Side-chain swaps in an antibody against YgdB

The antibody Fv studied here covers a surface of YgdB made of several strands, the neighbouring loops and the C-terminal tail. All effects on binding described below, like the structures behind them, are computed rather than measured.

Target sequence: MKAQGNSALGMVLIIMLTGGITLHASRDMLTQGMRGVADEQRFIQGFWQAQSALQWGLTLQWPEQPPLFCQQENQYGWQSCLQRTADDKGLLKGEDRTGEMALWRWVRVQGSTIHPLPQGWIDYCPLAASEQCF

Starting design: VH: QVQLVQSGAEVKKPGASVKVSCKAFGYTFTTNLIHWVRQAPGQGLEWVGWILPSLDYARYAQKFQGRVTMTRDTSISTAYMELSRLRSDDTAVYYCARTRSYINGKLSSWGQGTMVTVSS VL: DIQMTQSPSSVSASVGDRVTIACQASQYINENVNWYQQRPGKAPQLLIYAADVLRSGVPSRFSGSGSGTDFTLTINSLQPEDFATYYCQQYDNQTATFGGGTKLEIK

H: and L: mark the binder's heavy and light chains, each numbered sequentially, and residues without a prefix belong to YgdB. Each design is built on the running best, initially the starting design.

Design 1 pairs H:T31G with L:N32S. H:T31 rests against C133, and L:N32 hydrogen-bonds to Q72. Relative to the running best, is this variant predicted to be a tighter or a looser binder?

Prediction: Neither; affinity roughly matches, so the swaps are not kept. Glycine only grazes the tail, serine preserves the Q72 bond, and L:N30 gains contact with N74. The threonine's packing may be dispensable, or offset by that gain.

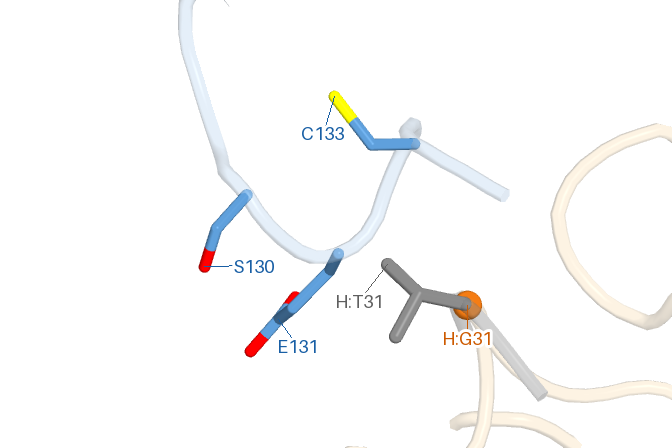
H:T31G beside S130, E131 and C133, with the old side chain gray, the new one orange and target residues blue. Only one of the repeated predictions is pictured each time, with dashes for its possible hydrogen bonds; some don't hold up in repeat predictions, and the text doesn't count them.

Design 2 combines H:T31S, at the same C133 contact, with H:K106R, where lysine forms a salt bridge to E100. Is it expected to bind more tightly than the running best?

Prediction: No, about as tightly, and it is set aside. Serine merely brushes C133 and F134, while arginine keeps the salt bridge, suggesting that either positive side chain serves.

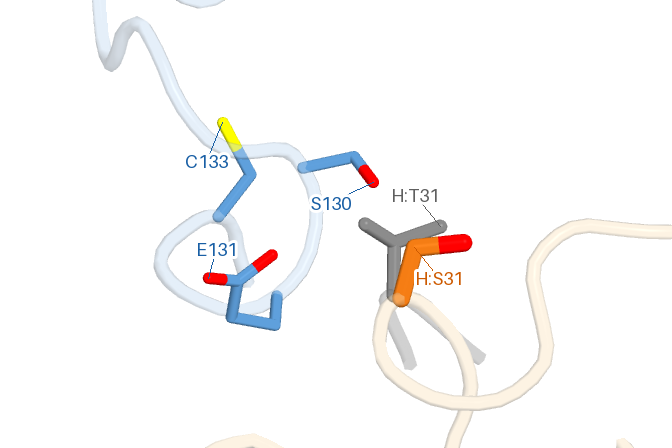
H:T31S near S130, E131 and C133.

Design 3 carries H:S54R and L:E31D. The serine lies against Q132, and the glutamate just reaches R97. Does predicted binding drop?

Prediction: Yes, it drops, and the starting design stays. The variant cannot be placed reliably on YgdB, so contacts offer no explanation and neither swap can be singled out.

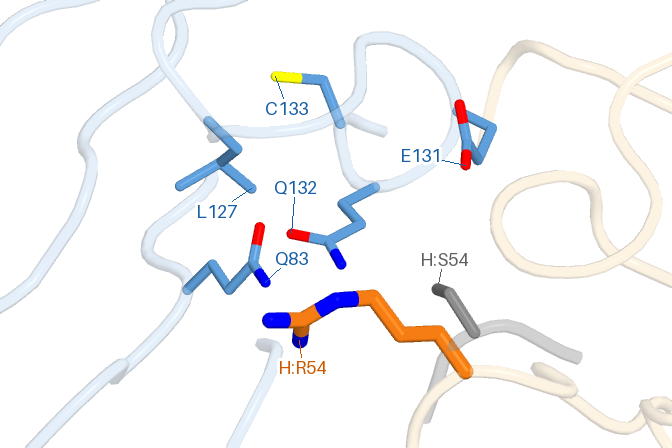
H:S54R with Q83, E131, Q132 and C133.

Design 4 brings H:L52T, H:S54F and H:N104L. H:L52 grazes L68 and F134, H:S54 meets Q132, and H:N104 hydrogen-bonds to the T98 backbone. Do these swaps raise, lower or preserve computed binding?

Prediction: They preserve it, leaving the running best unchanged. Threonine has no lasting contact, phenylalanine lies against Q132, and leucine packs against T98. Nonpolar contact there may compensate for the lost hydrogen bond.

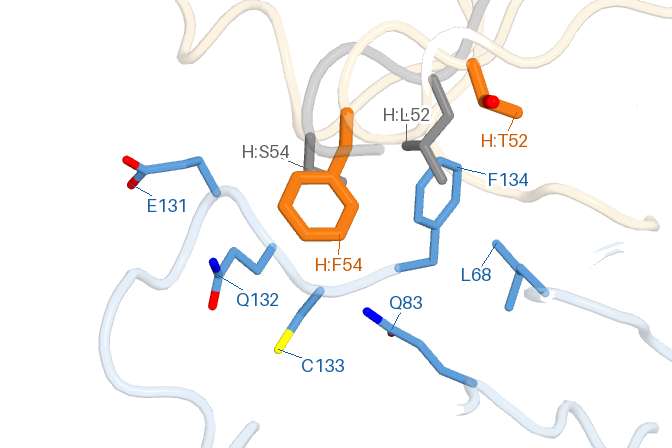
H:S54F and H:L52T among L68, Q83, Q132 and F134.

Design 5 makes H:S54G at the Q132 contact and L:N32L at the hydrogen bond to Q72. Does this strengthen modelled binding?

Prediction: No, binding gets weaker, and the pair is dropped. No dependable pose emerges. Leucine's side chain cannot form the bond that asparagine and serine both make, a plausible cause, though glycine might also loosen its loop.

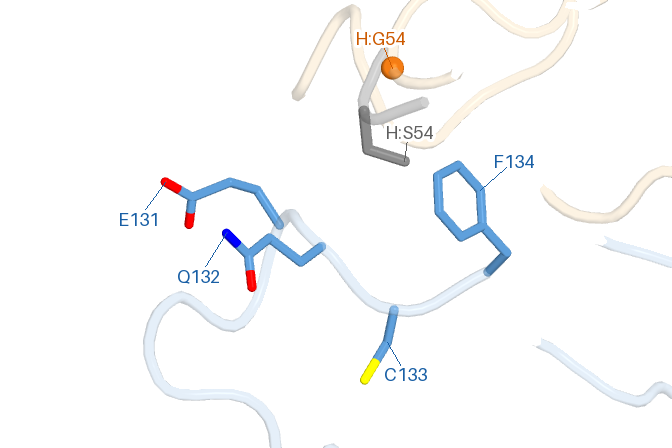
H:S54G beside E131, Q132, C133 and F134.

Design 6 introduces H:T31Y, H:I103K and H:N104Q. H:T31 touches C133, H:I103 covers C70, Q79 and C81, and H:N104 bonds to the T98 backbone. Is the variant a tighter or a looser binder in the model?

Prediction: Looser, so none is kept. Its placement is uncertain. A charged lysine may suit the largely nonpolar cysteine patch poorly, but the other swaps could contribute.

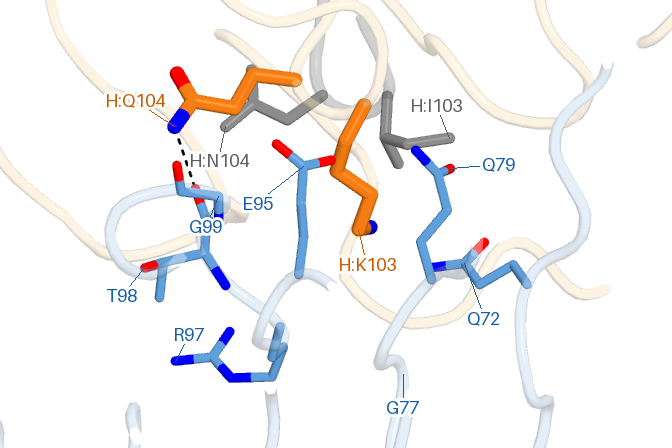
H:I103K and H:N104Q near Q79, E95, R97 and T98.

Design 7 joins H:Y57R and L:Q94D. The tyrosine lies over P66 and P67, and the glutamine against C70. Is it predicted to bind more tightly than the running best?

Prediction: No, far less tightly, and it is discarded. There is no trustworthy pose to read, but both swaps put charge where the partners are nonpolar, and aromatic rings generally pack well against proline.

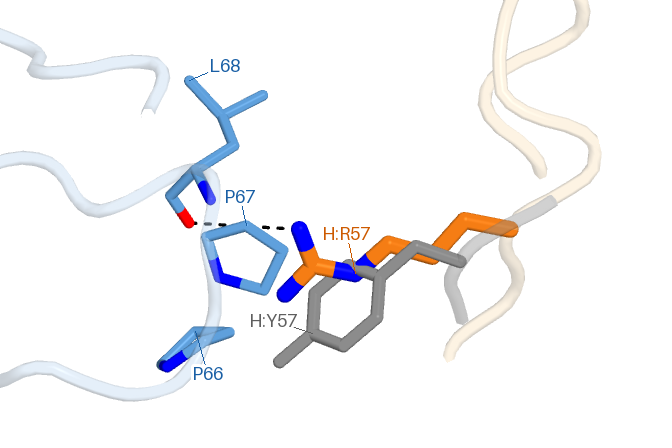
H:Y57R next to P66, P67 and L68.

Design 8 combines H:T31S with H:Y102P and H:I103A in CDR-H3. The threonine meets C133, the tyrosine L68, C70 and C81, and the isoleucine C70, Q79 and C81. Does computed binding drop?

Prediction: No, it climbs, and all three swaps enter the running best. Proline sits against L68, C70 and F134, alanine retains C70 and Q79, and serine skims the tail. H:L52 now packs against F134 too. Compact side chains may let the loop settle better on the strands, though neither CDR-H3 swap is tested alone.

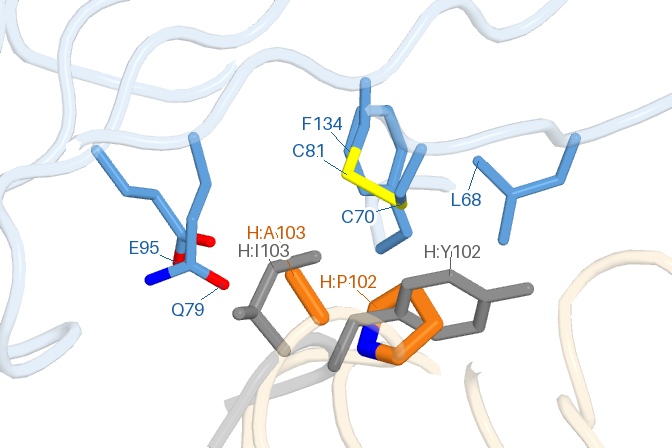
H:I103A and H:Y102P with L68, C70, Q79, C81 and F134.

Design 9 adds H:A103P and H:S108D. The alanine contacts C70 and Q79, while the serine has no stable target partner. Is modelled binding raised, lowered or preserved?

Prediction: Lowered, so design 8 stands. Proline adds C81, and aspartate stays unengaged. H:L52 gains L68 and L:N93 takes over packing and a backbone hydrogen bond at C70 from L:Q94, while H:L55 loses Q83. These mixed shifts do not clearly explain the decline.

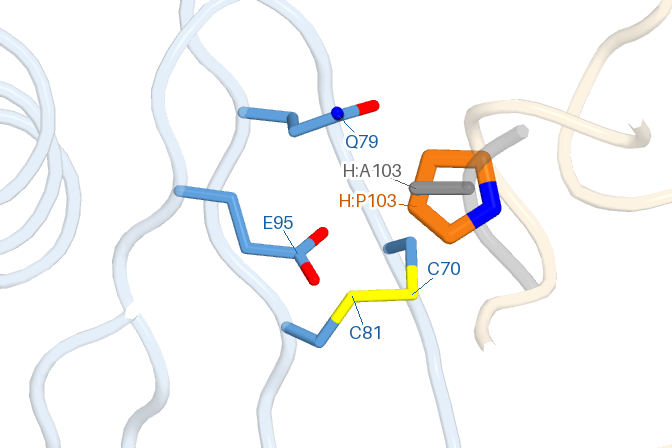
H:A103P beside C70, Q79, C81 and E95.

Design 10 pairs H:L52Y with L:E31M. The leucine rests on F134, and the glutamate lightly touches R97. Do the swaps strengthen predicted binding?

Prediction: Yes, they strengthen it, and both carry forward. Tyrosine fits against L68, Q83 and F134, hydrogen-bonding to Q83 and the F134 backbone, while methionine lies along R97. A ring tipped with a hydroxyl seems suited to this partly polar spot, although methionine may share the credit.

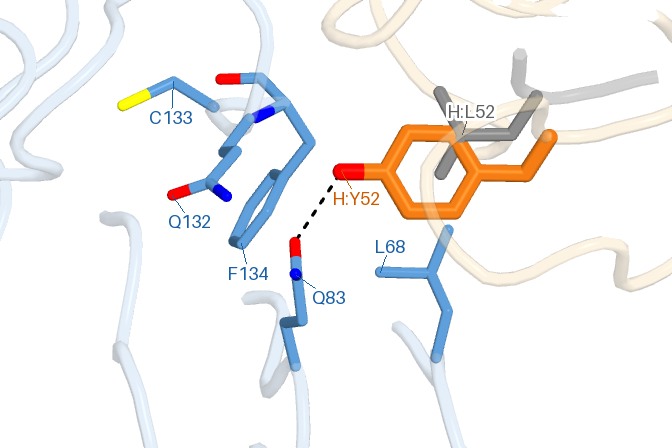
H:L52Y among L68, Q83 and F134.

Design 11 makes L:Y49R and L:V53A. The framework tyrosine packs against E100 and hydrogen-bonds to it, and the valine brushes R97 and T98. Should we expect a tighter or a looser binder than the running best?

Prediction: Far looser, so design 10 remains. No reliable pose results. Arginine looks like a natural partner for E100, but the tyrosine's shape may matter more than added charge, and the valine's share is unknown.

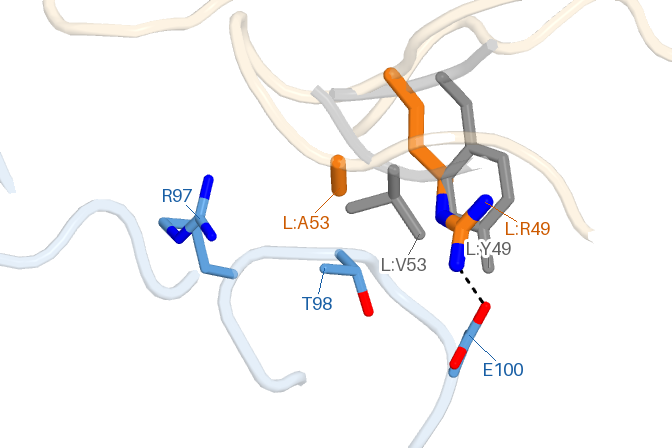
L:Y49R and L:V53A near R97, T98 and E100.

Design 12 carries H:Y52L and H:A103P. The tyrosine engages L68, Q83 and F134, and the alanine C70 and Q79. Does the modelled variant bind more tightly than the running best?

Prediction: No, far less tightly, and neither swap stays. Leucine loses both hydrogen bonds and only grazes L68 and F134, while proline meets Q79 and C81 but not C70. Losing the tyrosine probably hurts, yet this proline also features in design 9's decline.

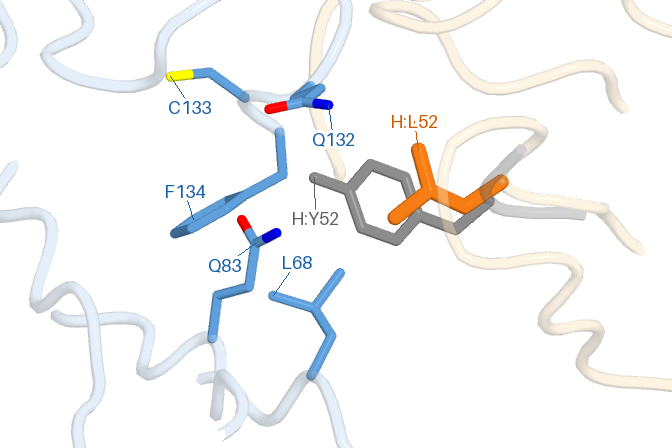
H:Y52L with L68, Q83 and F134.

Design 13 introduces H:N104V and L:Q94M. By now the asparagine only skims Q79, E95 and G99, while the glutamine contacts F69 and C70 and bonds to the C70 backbone. Does predicted binding drop?

Prediction: No, it climbs, giving a new running best. Valine nestles against T98 and G99, methionine spans L68, F69 and C70, and H:P102 gains C81. Together, the broader nonpolar contacts apparently outweigh the lost hydrogen bond.

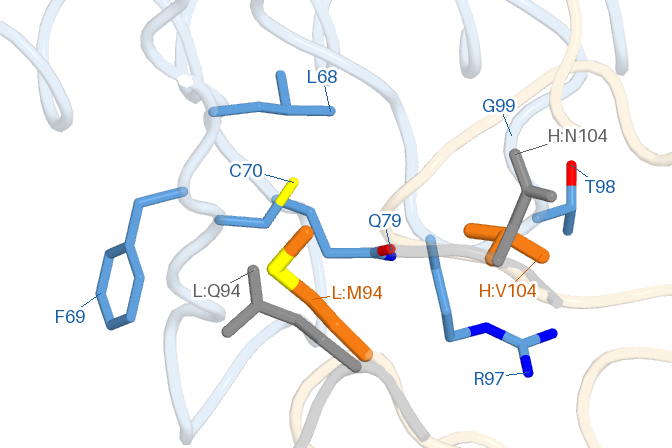
L:Q94M and H:N104V with L68, F69, C70, T98 and G99.

Design 14 brings H:S54N, H:D56G and L:D92L. H:S54 lies against Q132, H:D56 has no regular target contact, and L:D92 grazes Q72. Do they raise, lower or preserve computed binding?

Prediction: They preserve it and are not adopted. Asparagine brushes Q83, E131 and Q132, glycine stays unengaged, and leucine still only grazes Q72. H:Y57 gains P66 as L:N30 loses Q72, changes that may cancel.

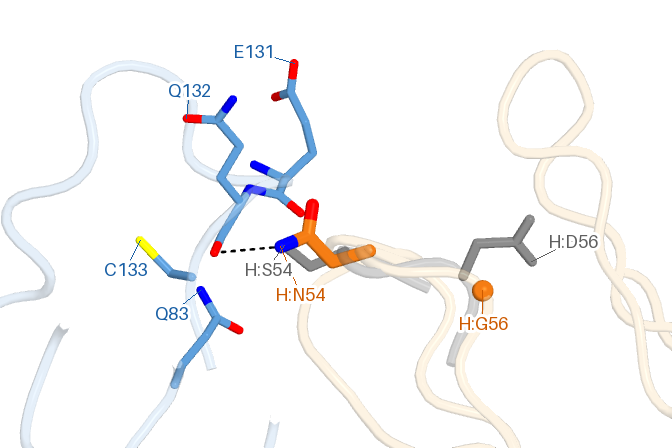
H:S54N and H:D56G near Q83, E131 and Q132.

The overall best is design 13, predicted to bind far better than the start. It carries H:T31S, H:L52Y, H:Y102P, H:I103A, H:N104V, L:E31M and L:Q94M.

Final design: VH: QVQLVQSGAEVKKPGASVKVSCKAFGYTFTSNLIHWVRQAPGQGLEWVGWIYPSLDYARYAQKFQGRVTMTRDTSISTAYMELSRLRSDDTAVYYCARTRSPAVGKLSSWGQGTMVTVSS VL: DIQMTQSPSSVSASVGDRVTIACQASQYINMNVNWYQQRPGKAPQLLIYAADVLRSGVPSRFSGSGSGTDFTLTINSLQPEDFATYYCQQYDNMTATFGGGTKLEIK

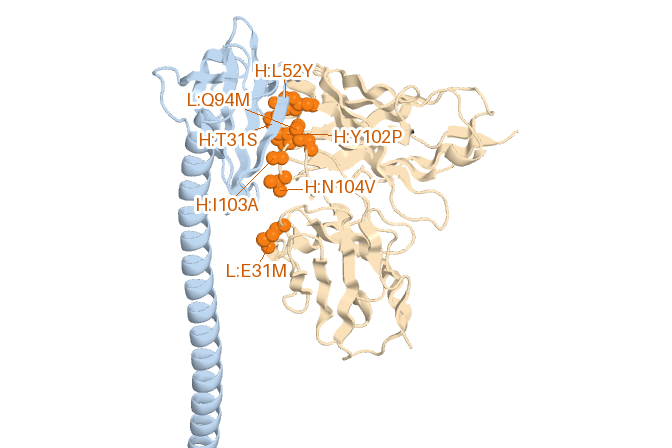
The final complex, with YgdB pale blue, the binder pale orange and side chains that differ from the start as orange spheres.

Against YgdB, the predictions favor nonpolar cover of the strand patch around L68, C70 and C81, supplied by compact H:P102 and H:A103 and flexible L:M94. They also favor a hydrogen-bonding aromatic, H:Y52, by Q83 and F134, and nonpolar H:V104 and L:M31 along the loop from R97 to G99. Around these, the favored designs keep H:Y57 on P67, a polar L:N32 for Q72, L:Y49 and positive H:K106 for E100, and negative L:D52 for R97.

Because the swaps come in groups, the cautions are inferences. The predictions disfavor designs that put charge beside the cysteines or prolines, trade L:Y49 for arginine, remove the hydrogen bonds of H:Y52 or L:N32, or replace H:A103 with proline.